# Substitutions at the interface of a minibinder and a DUF5675 protein

A surface that mixes arginines and lysines with exposed aromatic rings poses an awkward chemical problem: a binder must cover the nonpolar groups without leaving the neighboring charges buried and unpaired. The strands and loops of this site, on a DUF5675 domain-containing protein from Bacteroidota, presented such a mixture to a 78-residue helical minibinder. All structures were modeled, and every binding effect was a prediction rather than a measurement.

Target sequence: MEIVLKRMYFPEGTNGALSFEGKEICKTIELPWRNNQARISCVPEGKYKIRKRFSAKFKWHIEIMNVKNRKFILFHPANHAQKELNGCIAPVTQITGEGRGNESRKAFEELKKLVFPYLESGFKIELIIKSENSVPNL

Starting binder sequence: SLSPRVRAALEALAPTLPPKKQAQLKGMLKSPALKEERRAYENGEYDAMKAEHSPEDIEVLKEQSQYLKDQGVDVNEQ

Each trial made a substitution in the baseline, meaning the best design up to that point. Residues belong to the binder unless identified as the target's.

## Helices 2 and 3

Trial 1 made E36->Y in helix 3, where the glutamate formed a salt bridge with target R51. Owing to this substitution, the complex was predicted to weaken greatly. The variant had no reliable binding pose. A neutral, bulky tyrosine presumably could not replace the carboxylate as a partner for arginine.

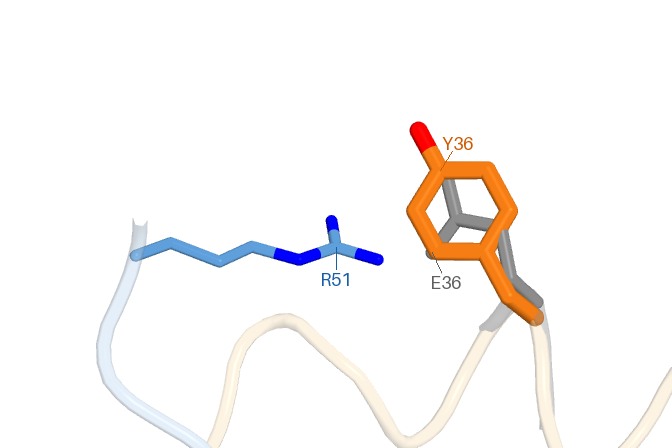
E36->Y overlaid on the earlier pose near target R51, with the old side chain in gray, the new one in orange and target residues in blue. In every panel, a dashed line is a polar contact in that particular model; the description keeps to bonds found in a majority of the models.

Trial 2 introduced K30->W in helix 2, replacing a lysine that lay against target W60. The variant was classed as strongly affinity-lowering in the prediction. It could not be placed on the target with confidence. The flexible methylene chain of lysine may have fitted along the target's indole where a second rigid ring could not.

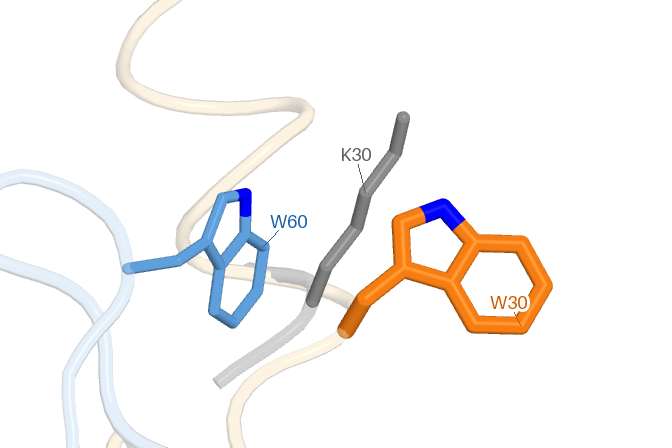
K30->W beside target W60.

Trial 3 tested Q24->I, also in helix 2, at a glutamine that touched target A56. The predicted consequence for complex formation was a gain, and I24 entered the baseline. Isoleucine touched the same alanine, whose methyl group was probably better matched by a hydrocarbon than by a polar amide.

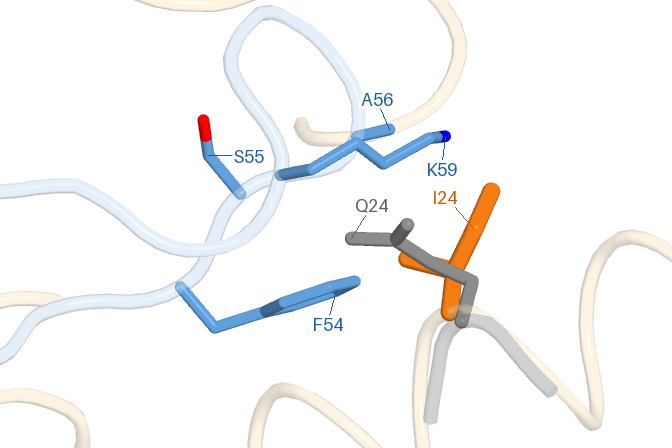
Q24->I with target F54, S55, A56 and K59.

Trial 4 made A33->Q in helix 3, where alanine rested against target R53. The variant was flagged as likely to bind far more loosely than the baseline in the model. Glutamine kept that contact and added a hydrogen bond to the backbone of target F54, while binder E37 gained contact with target F72. These additions did not explain the loss, although fitting a longer polar side chain here may have been costly.

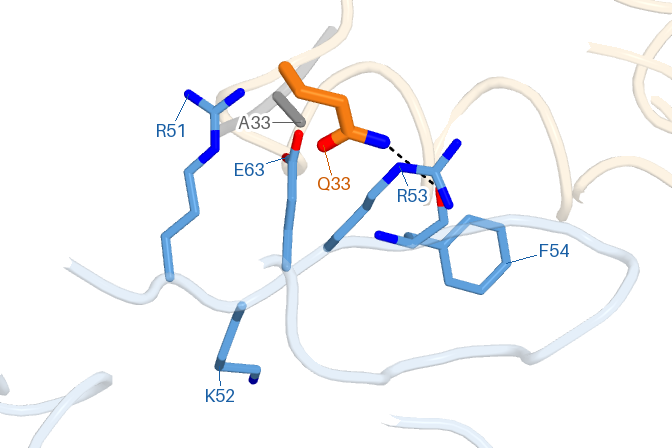
A33->Q among target R51, K52, R53, F54 and E63.

## Helices 4 and 5

Trial 5 placed D57->P in helix 5. The aspartate touched target S55 and A56 and hydrogen-bonded to the backbone of target A56 and K57. Relative to the baseline, the substitution sharply lowered predicted affinity. No dependable pose emerged. Proline lacks a side-chain acceptor for those bonds and may also have distorted the helix.

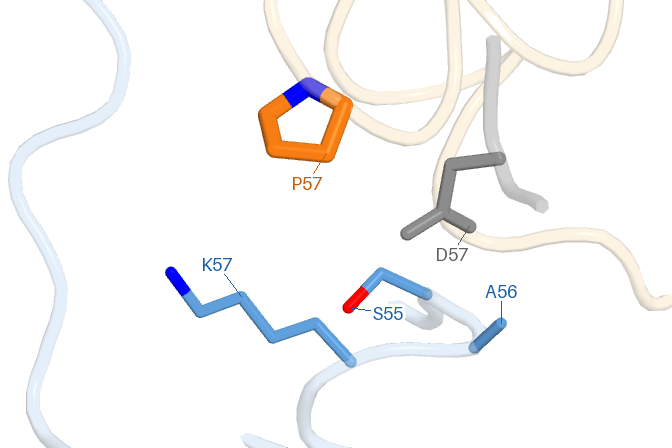
D57->P overlaid on the earlier pose, with target S55, A56 and K57.

Trial 6 introduced A51->I in helix 4, where alanine touched target N86 and made a backbone hydrogen bond to target K57. Against the target, this form was predicted to perform better than the baseline, and it was carried forward with I24. Isoleucine traded the former contacts for packing against target K71 and F72, suggesting a benefit from covering more nonpolar surface.

Neighboring contacts also changed. Binder E36 and E37 now met target F72, M49 moved from that ring to target K71, E52 left the ring, and H53 lost its hydrogen bond to target R53.

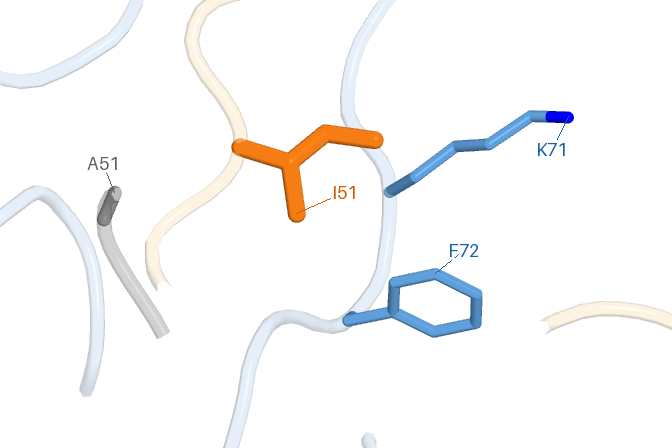
A51->I with target K71 and F72, the old binder overlaid on the new pose.

## Helix 2 and the adjoining loop

Trial 7 made S31->V at a loop serine that lay against target F54 and W60 and hydrogen-bonded to the backbone of that phenylalanine. With this substitution, the modeled complex became much weaker. Its geometry was uncertain, but removing the hydroxyl probably left a target backbone group without its partner.

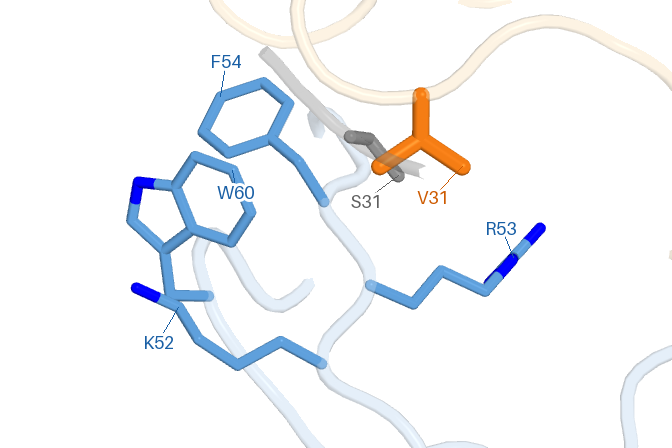
S31->V overlaid on the earlier pose, with target K52, R53, F54 and W60.

Trial 8 tested G27->W at a helix 2 glycine that only grazed target F54 and W60. The prediction marked the variant as severely affinity-lowering. No convincing bound arrangement was found. The glycine may have allowed the helix to approach the target closely, leaving too little room for an indole.

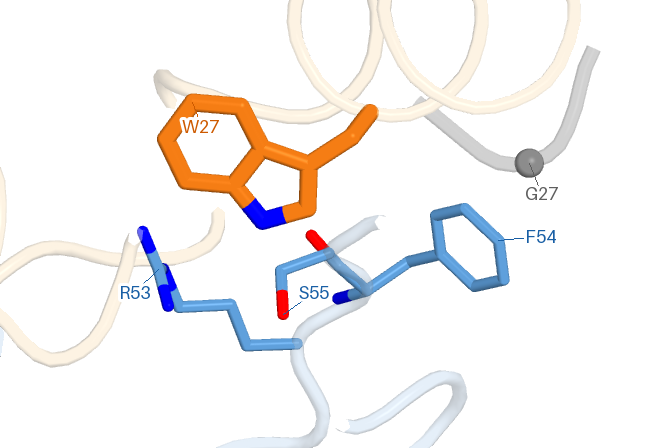
G27->W overlaid on the earlier pose, with target R53, F54 and S55.

Trial 9 introduced S31->L, again replacing the serine that bonded to the target F54 backbone and touched target F54 and W60. The computed effect on complex formation was a large loss. The pose was unresolved. Like valine, leucine offered no side-chain hydrogen bond, and added hydrophobicity apparently did not compensate, even beside aromatic rings.

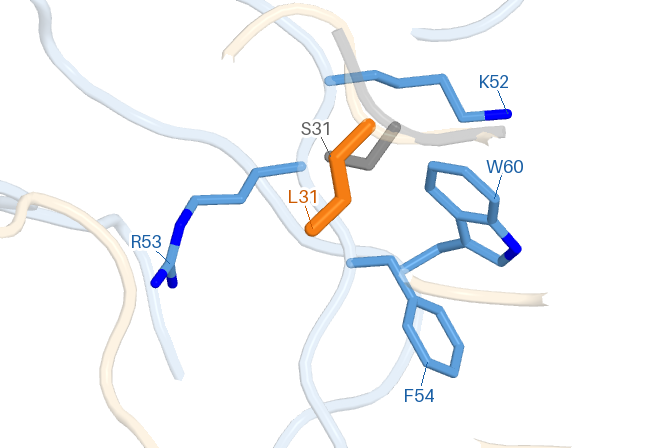
S31->L overlaid on the earlier pose, with target K52, R53, F54 and W60.

## Helix 4 near the target loops

Trial 10 made the charge reversal E52->K at a glutamate that, in this baseline, touched target N86. The variant was expected to bind much more loosely than the baseline. The pose shifted, with lysine lying against target F72 and C88. Binder E36, M49 and K50 lost their respective contacts with target F72, K71 and R39. A long cationic side chain was probably hard to accommodate on this already basic surface.

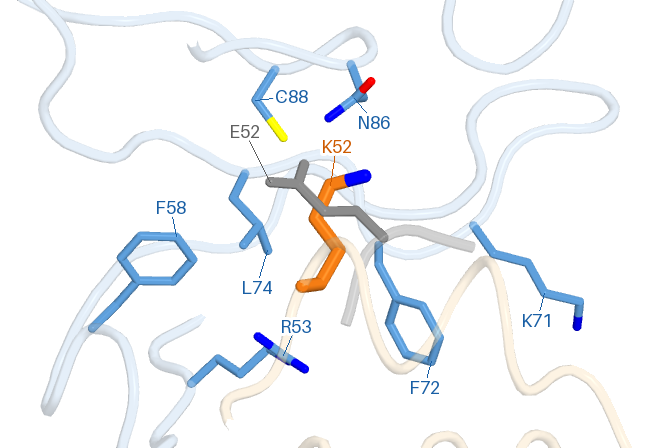
E52->K with nearby target residues, including R53, K71, F72, N86 and C88.

## The target segment from R51 to K57

Trial 11 tested P32->W. This loop proline rested against target R51 and K52, and its backbone hydrogen-bonded to the arginine. Compared with the baseline, the substitution greatly reduced computed affinity. The model gave no trustworthy pose. Tryptophan may have both crowded the target strand and removed a constraint that shaped the binder loop.

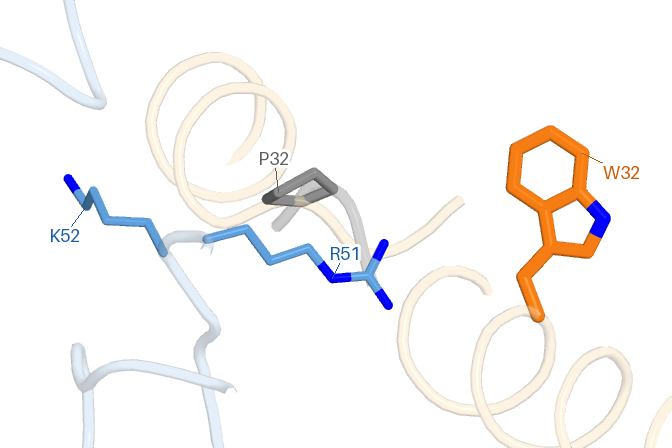
P32->W overlaid on the earlier pose, with target R51 and K52.

Trial 12 introduced D57->L, where the aspartate contacted target S55 and A56 and hydrogen-bonded to the latter's backbone. The leucine form performed far worse than the baseline in the prediction. It could not be positioned reliably. Because leucine suits helices, the result shared with proline pointed to loss of the carboxylate more than to helix distortion alone.

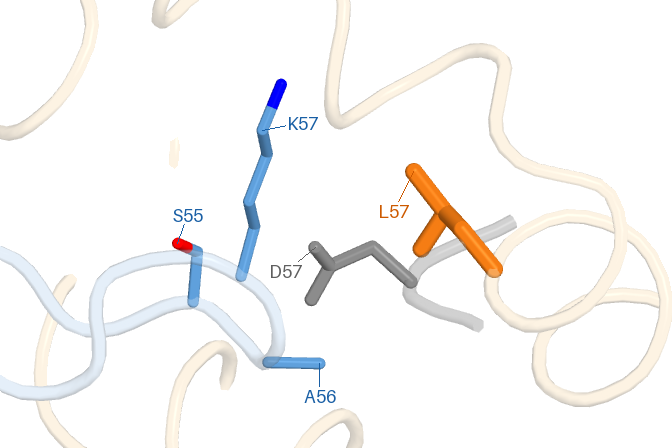
D57->L overlaid on the earlier pose, with target S55, A56 and K57.

## The end of helix 4

Trial 13 made I51->D at the isoleucine lying against target K71 and F72. Owing to the substitution, the predicted complex weakened, and I51 was retained. Aspartate formed a salt bridge with target R39, touched target N86 and made a backbone hydrogen bond to target K57.

Binder A48 and M49 replaced E36 and E37 against target F72, M49 left target K71, and binder K50 came near the like charge of target R39. The new polar contacts apparently did not repay the loss of isoleucine's packing.

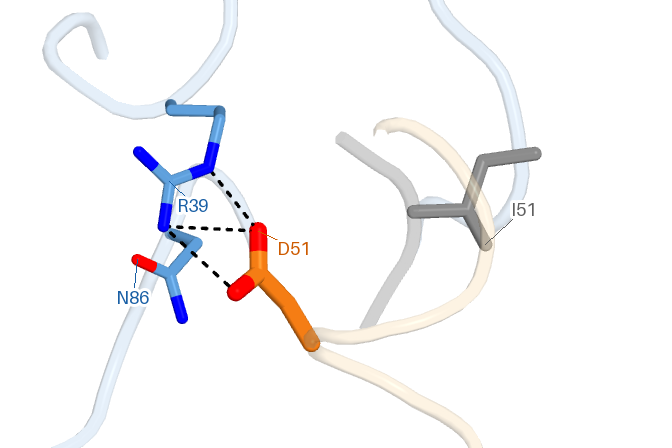
I51->D with target R39 and N86, the old binder overlaid on the new pose.

Trial 14 tested E52->A, shortening the glutamate that touched target N86. The variant was classed as affinity-enhancing in the model, and A52 joined I24 and I51 in the baseline. Alanine sat against target F72 and L74, and its backbone hydrogen-bonded to target S55.

Binder K50 gained a backbone hydrogen bond to target K57, while H53 bonded to target R53 and touched target F72. Binder E36, M49 and K50 lost the same contacts as with E52->K, so those losses alone could not explain either result. A small nonpolar residue probably let the helix end settle more snugly than either long, charged one.

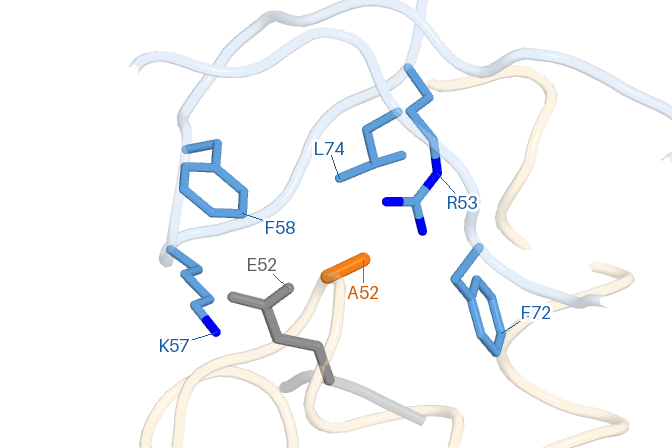
E52->A with target R53, K57, F58, F72 and L74, the old binder overlaid on the new pose.

## Contacts at the target's aromatic rings

Trial 15 introduced S31->Q at the serine that still touched target F54 and W60 and bonded to the target F54 backbone. The predicted consequence for binding was a loss, though a milder one than valine or leucine had shown against their baseline. Glutamine preserved these interactions and also reached target R53, but binder P32 lost its packing against target K52. Hydrogen bonding thus seemed to matter most here, with serine's compactness an added advantage.

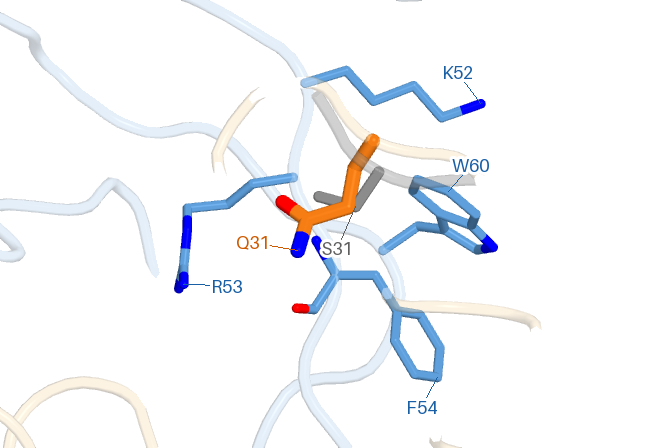
S31->Q with target K52, R53, F54 and W60.

Trial 16 applied I51->D in the A52 background, where isoleucine contacted target R39 and F72. The prediction flagged this variant as probably looser than the baseline. Aspartate made a salt bridge with target R39 and a backbone hydrogen bond to target K57, and it both touched and hydrogen-bonded to target N86. However, the backbone bonds from binder K50 to target K57 and from binder A52 to target S55 disappeared. In both backgrounds, nonpolar packing appeared more valuable here than an added ion pair.

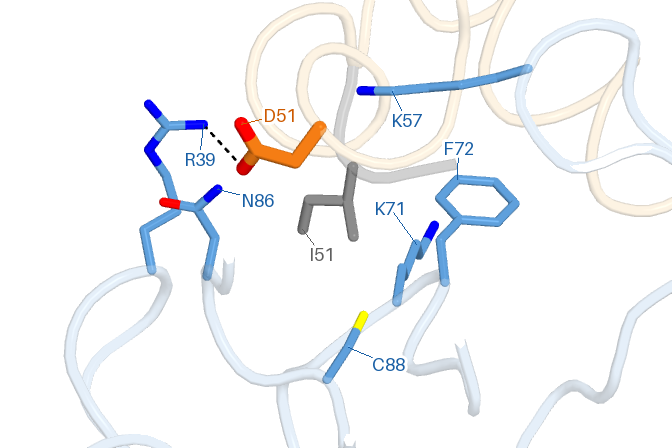
I51->D with target R39, K57, K71, F72, N86 and C88.

## The whole interface

The best design overall was Q24->I + A51->I + E52->A. It ranked far above the starting design in predicted binding, and its interface was modeled with confidence.

Final binder sequence: SLSPRVRAALEALAPTLPPKKQAILKGMLKSPALKEERRAYENGEYDAMKIAHSPEDIEVLKEQSQYLKDQGVDVNEQ

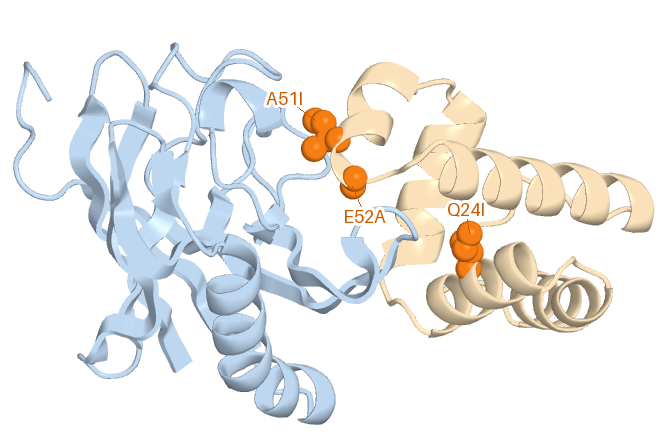
The final complex, with the target in pale blue, the binder in pale orange and side chains that differ from the start as orange spheres.

The predictions favored a binder that paired well-placed polar groups with aliphatic packing. The polar anchors were a small hydrogen-bonding residue at position 31 for the target F54 backbone, an acid at 36 for target R51, and aspartate at 57 for the backbone of target A56 and K57. Packing was best served by isoleucine at 24 against target A56, isoleucine at 51 against target R39 and F72, and alanine at 52 against target F72 and L74. Binder E37 and E45 formed further salt bridges with target R53 and K71, respectively, but were not varied.

The predictions also favored keeping G27, K30, P32 and A33 over the larger replacements tested. They disfavored removing the polar anchors, lengthening the side chain at 31, and placing aspartate at 51 or a long charged residue at 52, even when a replacement made new contacts of its own.